# A nanobody against a YCII-related domain-containing protein

The target, a YCII-related domain-containing protein from Actinomycetes: MKYLLLAYTSANTWTEEDVSAEEVQRICDFYAQFEKELTESGEWVGSEGLADPSHTRTVRKVGGAPVATDGPYVEAKETLVSFSIVDVASYDRAVEIAARVVDFTGETIEVRPVMQVDFGGDD

The starting nanobody: QVQLVESGGGSVQAGGSLRLSCAASGQTSGIFIVGWFRQAPGKEREGVAALFTKSGSAYYADSVKGRFTVSLDNAKNTVYLQMNSLKPEDTALYYCAALEGHENYGPPGVTGVYWGQGTQVTVSA

This is the structural model for those sequences.
């Protein structure tokens, strides 16, 4: 079953002075181990980092026509910075994976099931 | 996808200098940190230096502060590690790594890590 993991963070929570060569090593080791484990278990589908929110444009209908404006649809204190998809045996497992990332990064992760198309799913 | 190629390793006597290069190619626009690491035989890999690619700010392990300097050439997509006053203890395989993500969000903004193959540095007494 596939789950979408949406990662949110705040730009106000971090400065360059908080990062050392040792901290960069810890980051690299975490991601290396995390990806290795999930790839070996077959649970990793993929992930993408998103560009800075300043590159966001919103498209919506205004006066009967599509109009694009700069900026996100909803201004928020926390910003979506990445997404991942995992394919796991249960919702609890998806939450467990998200918790490992949250514990390391301090970011907030929304876990949402991907809707499954079932053309033959009549009971 | 980002490829990293280190160069500039070699043999030098204690007190000497070497300059390592980490040349990046591919989709480098999302790289916000480049780190230098080293691993001596039988030891754990350790972080040596980190460079923030946009600000140019650099951070160093205590064991190399004042002796090593990291810099960036944006035109060549290349990060340099200038190693001065080398000691036998600096003997190791040196790696660079590039962290893809968002500078404004720090570690939570990391979306991927890319590694080079390493370049050997040998410092004789």
């Amino acid at each position: 079953m596939k789950y979408l993991l949406l990662a949110y963070t705040s730009a106000n929570t971090w400065t360059e002075e908080d990062v050392s060569a040792e901290e960069v090593q810890r980051i690299c080791d975490f991601y290396a181990q995390f990806e290795k484990e999930l790839t070996e278990s077959g649970e990793w589908v993929g992930s993408e980092g998103l560009a800075d929110p300043s590159h966001t444009r919103t498209v919506r209908k205004v006066g009967g026509a599509p109009v694009a404006t700069d900026g996100p649809y909803v201004e928020a204190k926390e910003t979506l910075v990445s997404f991942s998809i995992v394919d796991v045996a249960s919702y609890d497992r998806a939450v467990e994976i998200a918790a490992r990332v949250v514990d390391f990064t301090g970011e907030t992760i929304e876990v949402r099931p991907v809707m499954q198309v079932d053309f033959g799913g009549d009971d | 996808q980002v490829q990293l190629v280190e160069s500039g390793g070699g043999s030098v006597q204690a007190g000497g200098s070497l300059r390592l290069s980490c040349a990046a190619s591919g989709q480098t626009s999302g790289i916000f940190i480049v780190g230098w690491f080293r691993q001596a035989p039988g030891k754990e890999r350790e972080g040596v230096a980190a460079l923030f690619t946009k600000s140019g700010s650099a951070y160093y392990a205590d064991s190399v502060k004042g002796r090593f300097t990291v810099s960036l050439d944006n035109a060549k997509n290349t990060v340099y590690l200038q190693m001065n006053s080398l000691k036998p203890e600096d003997t190791a395989l040196y790696y660079c790594a590039a962290l893809e993500g968002h500078e404004n969000y720090g570690p939570p903004g990391v979306t991927g890590v890319y590694w080079g193959q390493g370049t050997q540095v040998t410092v004789s007494a």

Residues are numbered sequentially along each chain, not by an antibody scheme. The site on the target includes a helical face (Val24, Gln25, Ile27, Cys28, Tyr31), the loop around Trp14, and strand residues such as Thr9, Glu48 and Val81.

Every structure and binding effect here is computed, and none is measured. Each round is compared with the parent sequence, the best design up to that point.

## Round 1: I33K + Y59W

Binder Ile33 in CDR1 packs against target Val24, and Tyr59 in CDR2 against target Glu16. The modelled interaction gets weaker, and neither new side chain can be placed with confidence. Burying a lysine beside valine may be costly, but the substitutions are not tested separately.

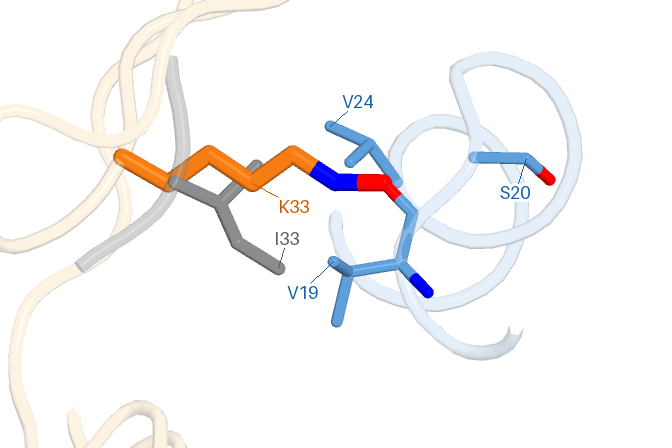
I33K near target Val19, Ser20 and Val24, with the old side chain in gray, the new one in orange and the target in blue. These views use one predicted model apiece and draw its polar contacts as dashes; only those that persist from model to model count as bonds in the text.

## Round 2: G35R

Binder Gly35 in CDR1 only grazes target Val24. Arginine here weakens the modelled interaction. Its placement is uncertain, though a long, charged side chain probably fits poorly in this space.

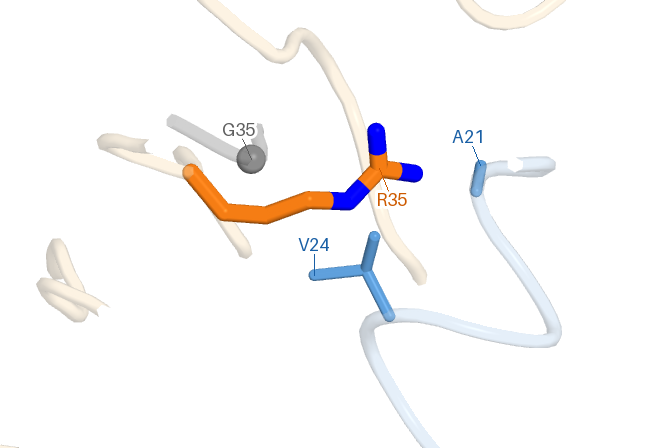
G35R near target Ala21 and Val24.

## Round 3: G112R

Binder Gly112 in CDR3 has no steady contact with the target. The modelled interaction gets stronger, and G112R joins the parent sequence. Arg112 packs against target Glu48, forms a salt bridge with it and hydrogen-bonds to the backbone of target Ser47. Reaching these polar partners likely explains the gain.

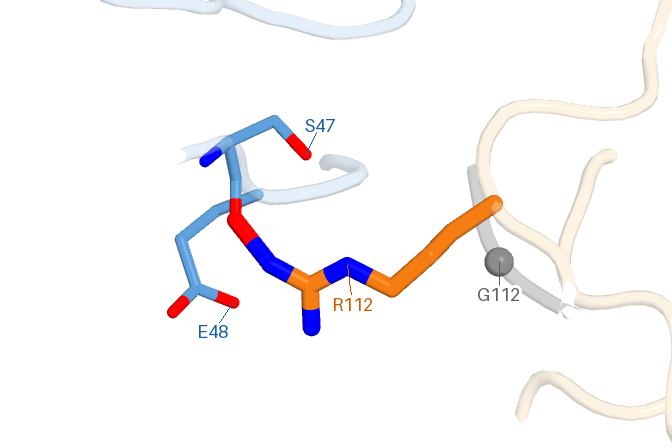
G112R beside target Ser47 and Glu48.

## Round 4: Y105E + T111S

In CDR3, Tyr105 lies against target Thr9, Ser10, Ala11 and Val81, while Thr111 packs on target Gly49 and Ser82. Together the substitutions give a weaker modelled interaction. Glu105 keeps only Thr9, and Ser111 touches the target lightly. Lost packing at either position could be responsible.

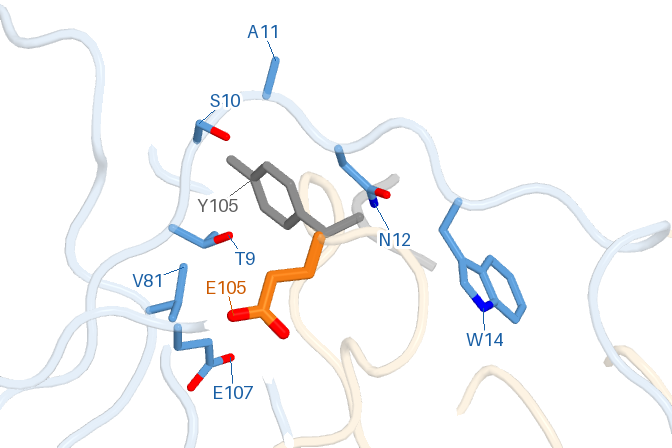
Y105E near target Thr9, Ser10, Ala11 and Val81.

## Round 5: Y105L + R112G

Binder Tyr105 covers the same patch, and Arg112 engages target Ser47 and Glu48. Again the modelled interaction weakens. Leu105 reaches only target Thr9 and Ala11, and Gly112 makes no steady contact. Undoing round 3 probably contributes, leaving the cost of leucine unclear.

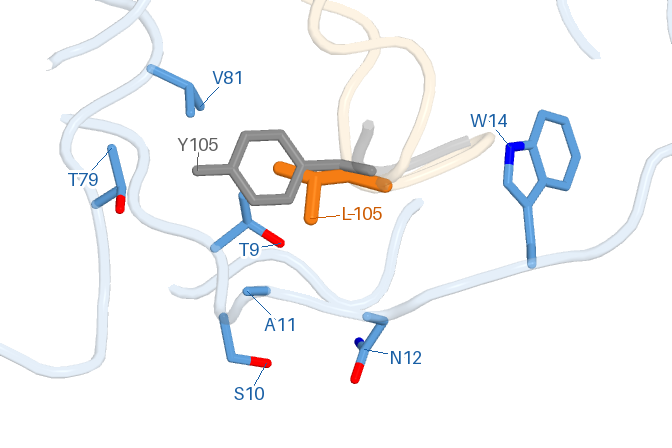
Y105L near target Thr9, Ser10, Ala11 and Val81.

## Round 6: F52R

Binder Phe52 in CDR2 packs against target Trp14, Glu16 and Val19. Arginine strengthens the modelled interaction and is carried forward. Arg52 keeps Val19, while binder Phe32 and Ile33 gain packing on target Trp14, and Ile33 on target Val19 too. Binder hydrogen bonds to target Glu16 are lost, so the benefit may lie in the neighbours' repacking rather than in the new charge.

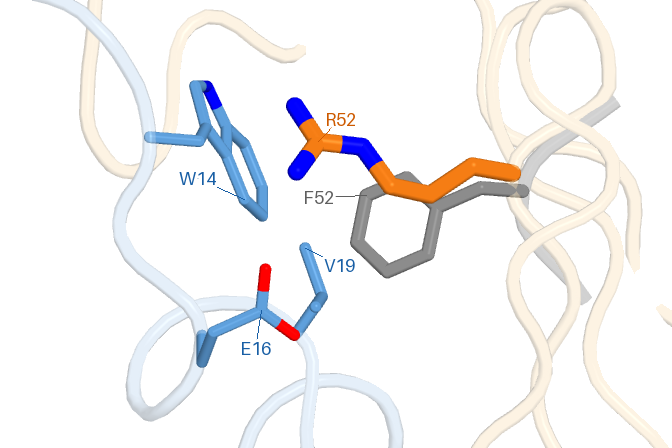
F52R beside target Trp14, Glu16 and Val19.

## Round 7: A50G + P108G

Binder Ala50 in CDR2 touches target Val24. Pro108 in CDR3 packs on target Ile27 and Thr105, with a backbone hydrogen bond to target Trp14. The modelled interaction becomes stronger, and both glycines enter the parent sequence.

Gly50 has no steady contact and Gly108 only faint ones, but binder Tyr59 now packs on target Ala21 and Val24. Extra room or flexibility may let the surfaces settle differently, though neither substitution can be credited alone.

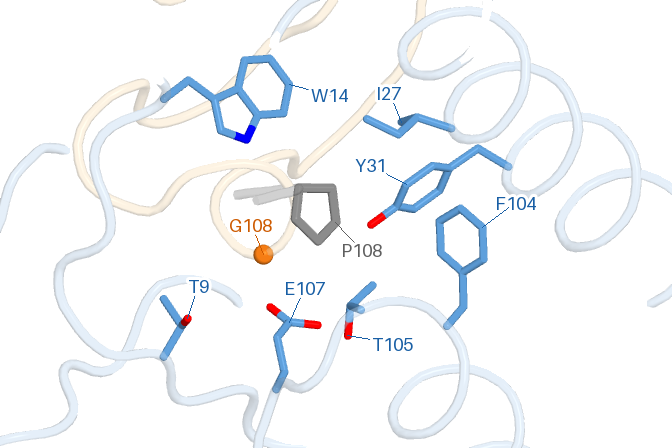
P108G near target Trp14, Ile27 and Thr105.

## Round 8: V110A

Binder Val110 in CDR3 packs on target Ile27 and Tyr31, and its backbone hydrogen-bonds to the latter. With alanine, the modelled interaction is weaker. The hydrogen bond survives but the packing goes, as does the salt bridge from binder Arg45 to target Asp29. Valine's branched side chain seems to fill useful space against the helix.

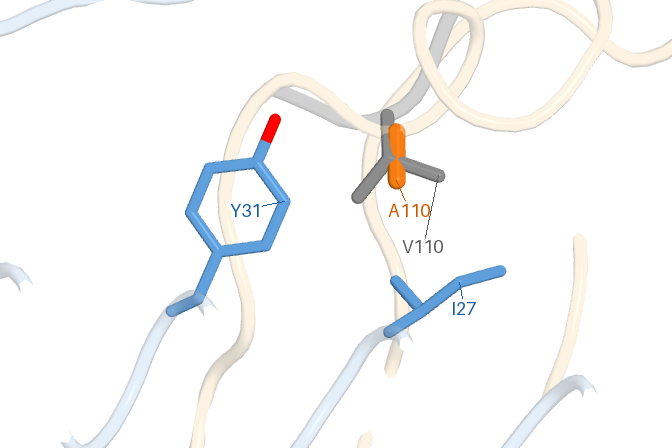
V110A beside target Ile27 and Tyr31.

## Round 9: S57D

Binder Ser57 in CDR2 brushes target Glu16. The modelled interaction is about the same, so the parent sequence stands. Asp57 makes no steady contact, suggesting that its charge can avoid the glutamate.

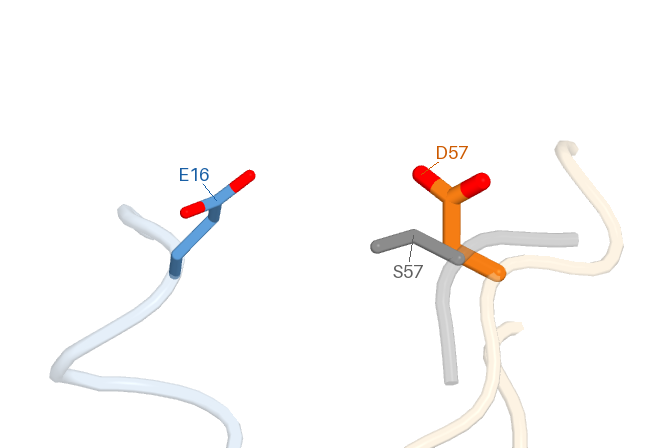
S57D near target Glu16.

## Round 10: S57Q

The same serine, lightly touching target Glu16, becomes glutamine. Little changes in the modelled interaction, and serine stays. Gln57 does pack on Glu16, but this apparently peripheral contact adds little.

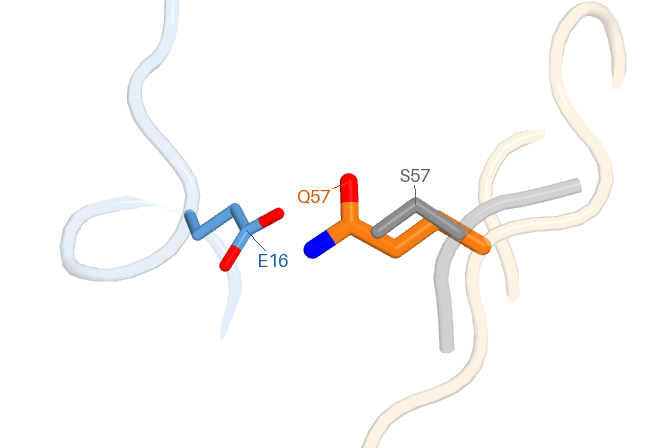
S57Q near target Glu16.

## Round 11: V113I

Binder Val113 in CDR3 rests on target Cys28 and Tyr31. Isoleucine leaves the modelled interaction level and is not adopted. It also reaches target Ile27, but valine probably covers this hydrophobic spot well enough.

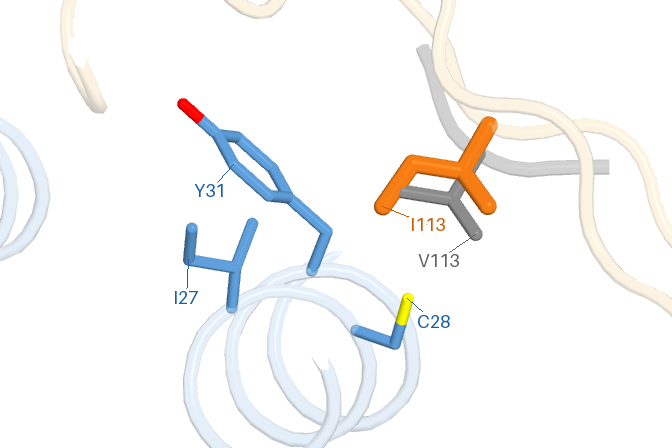
V113I against target Ile27, Cys28 and Tyr31.

## Round 12: A97Y

Binder Ala97, at the base of CDR3, is in faint contact with target Cys28. The modelled interaction gets weaker. Tyr97 packs on target Val24 and Cys28, but binder Leu99 loses both and Phe37 loses Val24. The ring appears to displace neighbours that already fit.

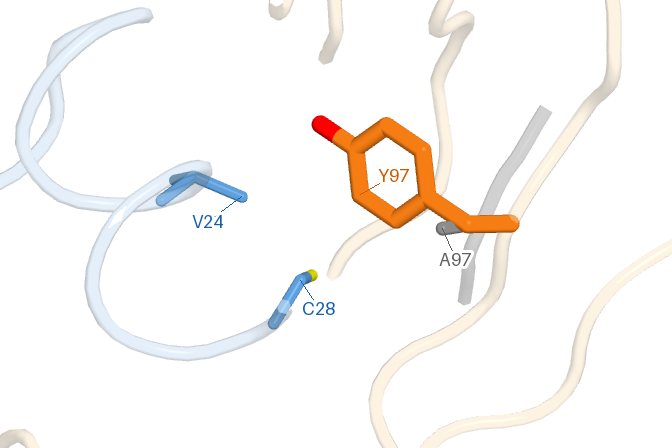
A97Y against target Val24 and Cys28.

## Round 13: R52W + K54S

Binder Arg52 now packs on target Trp14 and Val19 and hydrogen-bonds to the Trp14 backbone. Nearby Lys54 has no steady contact. The modelled interaction holds steady, and neither substitution is kept. Trp52 packs on target Trp14, Glu16 and Val19, perhaps offsetting the lost hydrogen bond, while Ser54 skims Glu16.

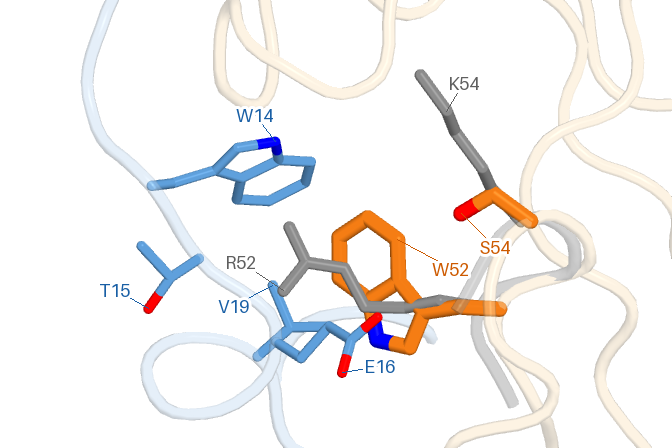
R52W + K54S near target Trp14, Glu16 and Val19.

## Round 14: F32I + H102I

In CDR1, Phe32 packs on target Trp14. In CDR3, His102 packs on target Ala51, Asp52 and Val81 and hydrogen-bonds to the backbone of target Leu50. The pair makes no clear difference to the modelled interaction and is set aside. Ile32 hardly reaches Trp14, while Ile102 keeps the packing without the hydrogen bond, which may therefore be dispensable.

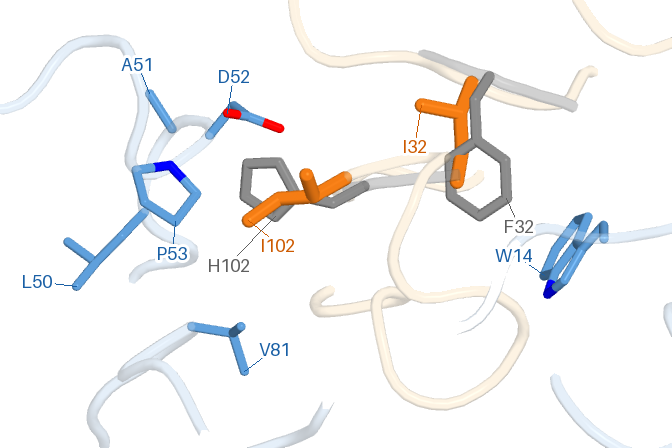
F32I + H102I near target Trp14, Leu50, Ala51, Asp52 and Val81.

## Round 15: R52I

Binder Arg52, which contacts target Trp14 and Val19, is replaced alone. The modelled interaction is essentially unchanged, and arginine stays. Ile52 packs on target Glu16 and Val19, while binder Ser55 and Tyr105 gain hydrogen bonds to target Glu16 and Asn12, respectively. A positive charge seems unnecessary here.

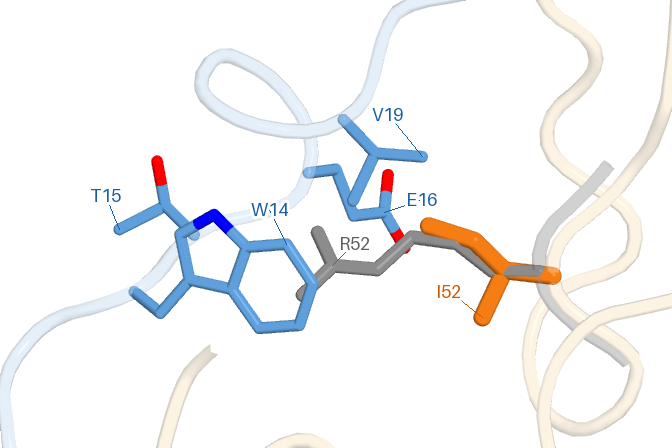
R52I beside target Trp14, Glu16 and Val19.

## Round 16: I33W + Y59M

Binder Ile33 packs on target Trp14, Val19 and Val24, and Tyr59 spans target Val19, Ser20, Ala21 and Val24. A weaker modelled interaction results. Trp33 keeps only Val24, Met59 keeps Val19 and Ala21, and binder Arg45 loses its salt bridge to target Asp29. Both replacements are hydrophobic, so shape is the likely problem, at either position or both.

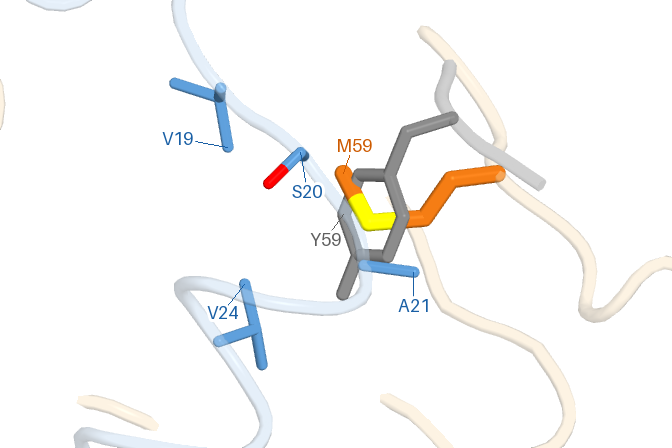
Y59M near target Val19, Ser20, Ala21 and Val24.

## Round 17: F32T + Y105L

Binder Phe32 sits on target Trp14, and Tyr105 covers target Thr9, Ser10, Ala11, Thr79 and Val81. The modelled interaction weakens. Thr32 has no steady contact, and Leu105 retains only Thr9. Every design lacking Tyr105 has fared worse, which suggests its broad ring matters, although each carried another substitution.

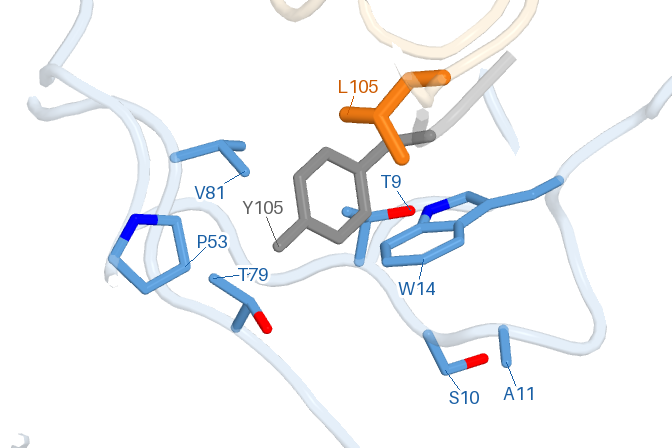
Y105L near target Thr9, Ser10, Ala11, Thr79 and Val81.

## The final design

The best design is the parent sequence from round 7, carrying A50G + F52R + P108G + G112R: QVQLVESGGGSVQAGGSLRLSCAASGQTSGIFIVGWFRQAPGKEREGVAGLRTKSGSAYYADSVKGRFTVSLDNAKNTVYLQMNSLKPEDTALYYCAALEGHENYGPGGVTRVYWGQGTQVTVSA

Its modelled interaction is far stronger than that of the starting nanobody, and the predicted interface is moderately confident.

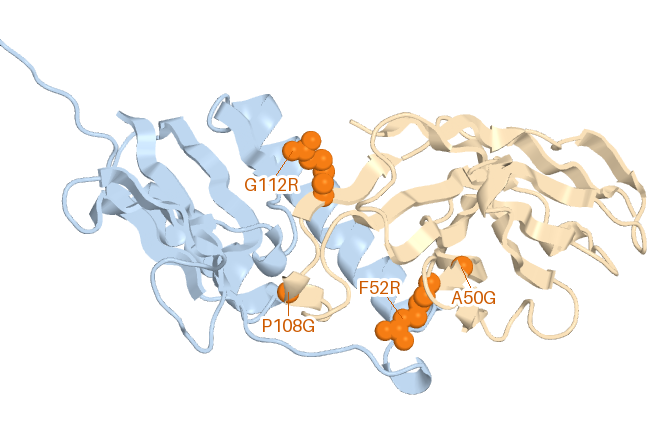
The final complex, with the target in pale blue, the binder in pale orange and side chains that differ from the start as orange spheres.

## What this target wants from a binder

The predictions favor well-fitted hydrophobic cover of the target helix. Binder Ile33, Phe37, Tyr59 and Leu99 surround target Val24, while Val110, Val113 and Trp115 cover the patch formed by target Ile27, Cys28 and Tyr31. Position 110 does better with valine than alanine, and 113 accepts valine or isoleucine. Tyrosine appears preferable at binder position 105, against the target surface around Thr9 and Val81.

Charge is favored where it has a partner. Binder Arg112 pairs with target Glu48, and framework Arg45, never varied, pairs with target Asp29. Glycines at binder positions 50 and 108 are favored as a pair. Position 52 does better with arginine than with the original phenylalanine, yet also accepts isoleucine or, alongside K54S, tryptophan. Position 57 is indifferent to the substitutions tried.

The predictions argue against bulky residues at binder positions 35 and 97, against trimming Val110, and against replacing Ile33 and Tyr59 together. An added contact is unlikely to help if it pushes well-packed neighbours off the target.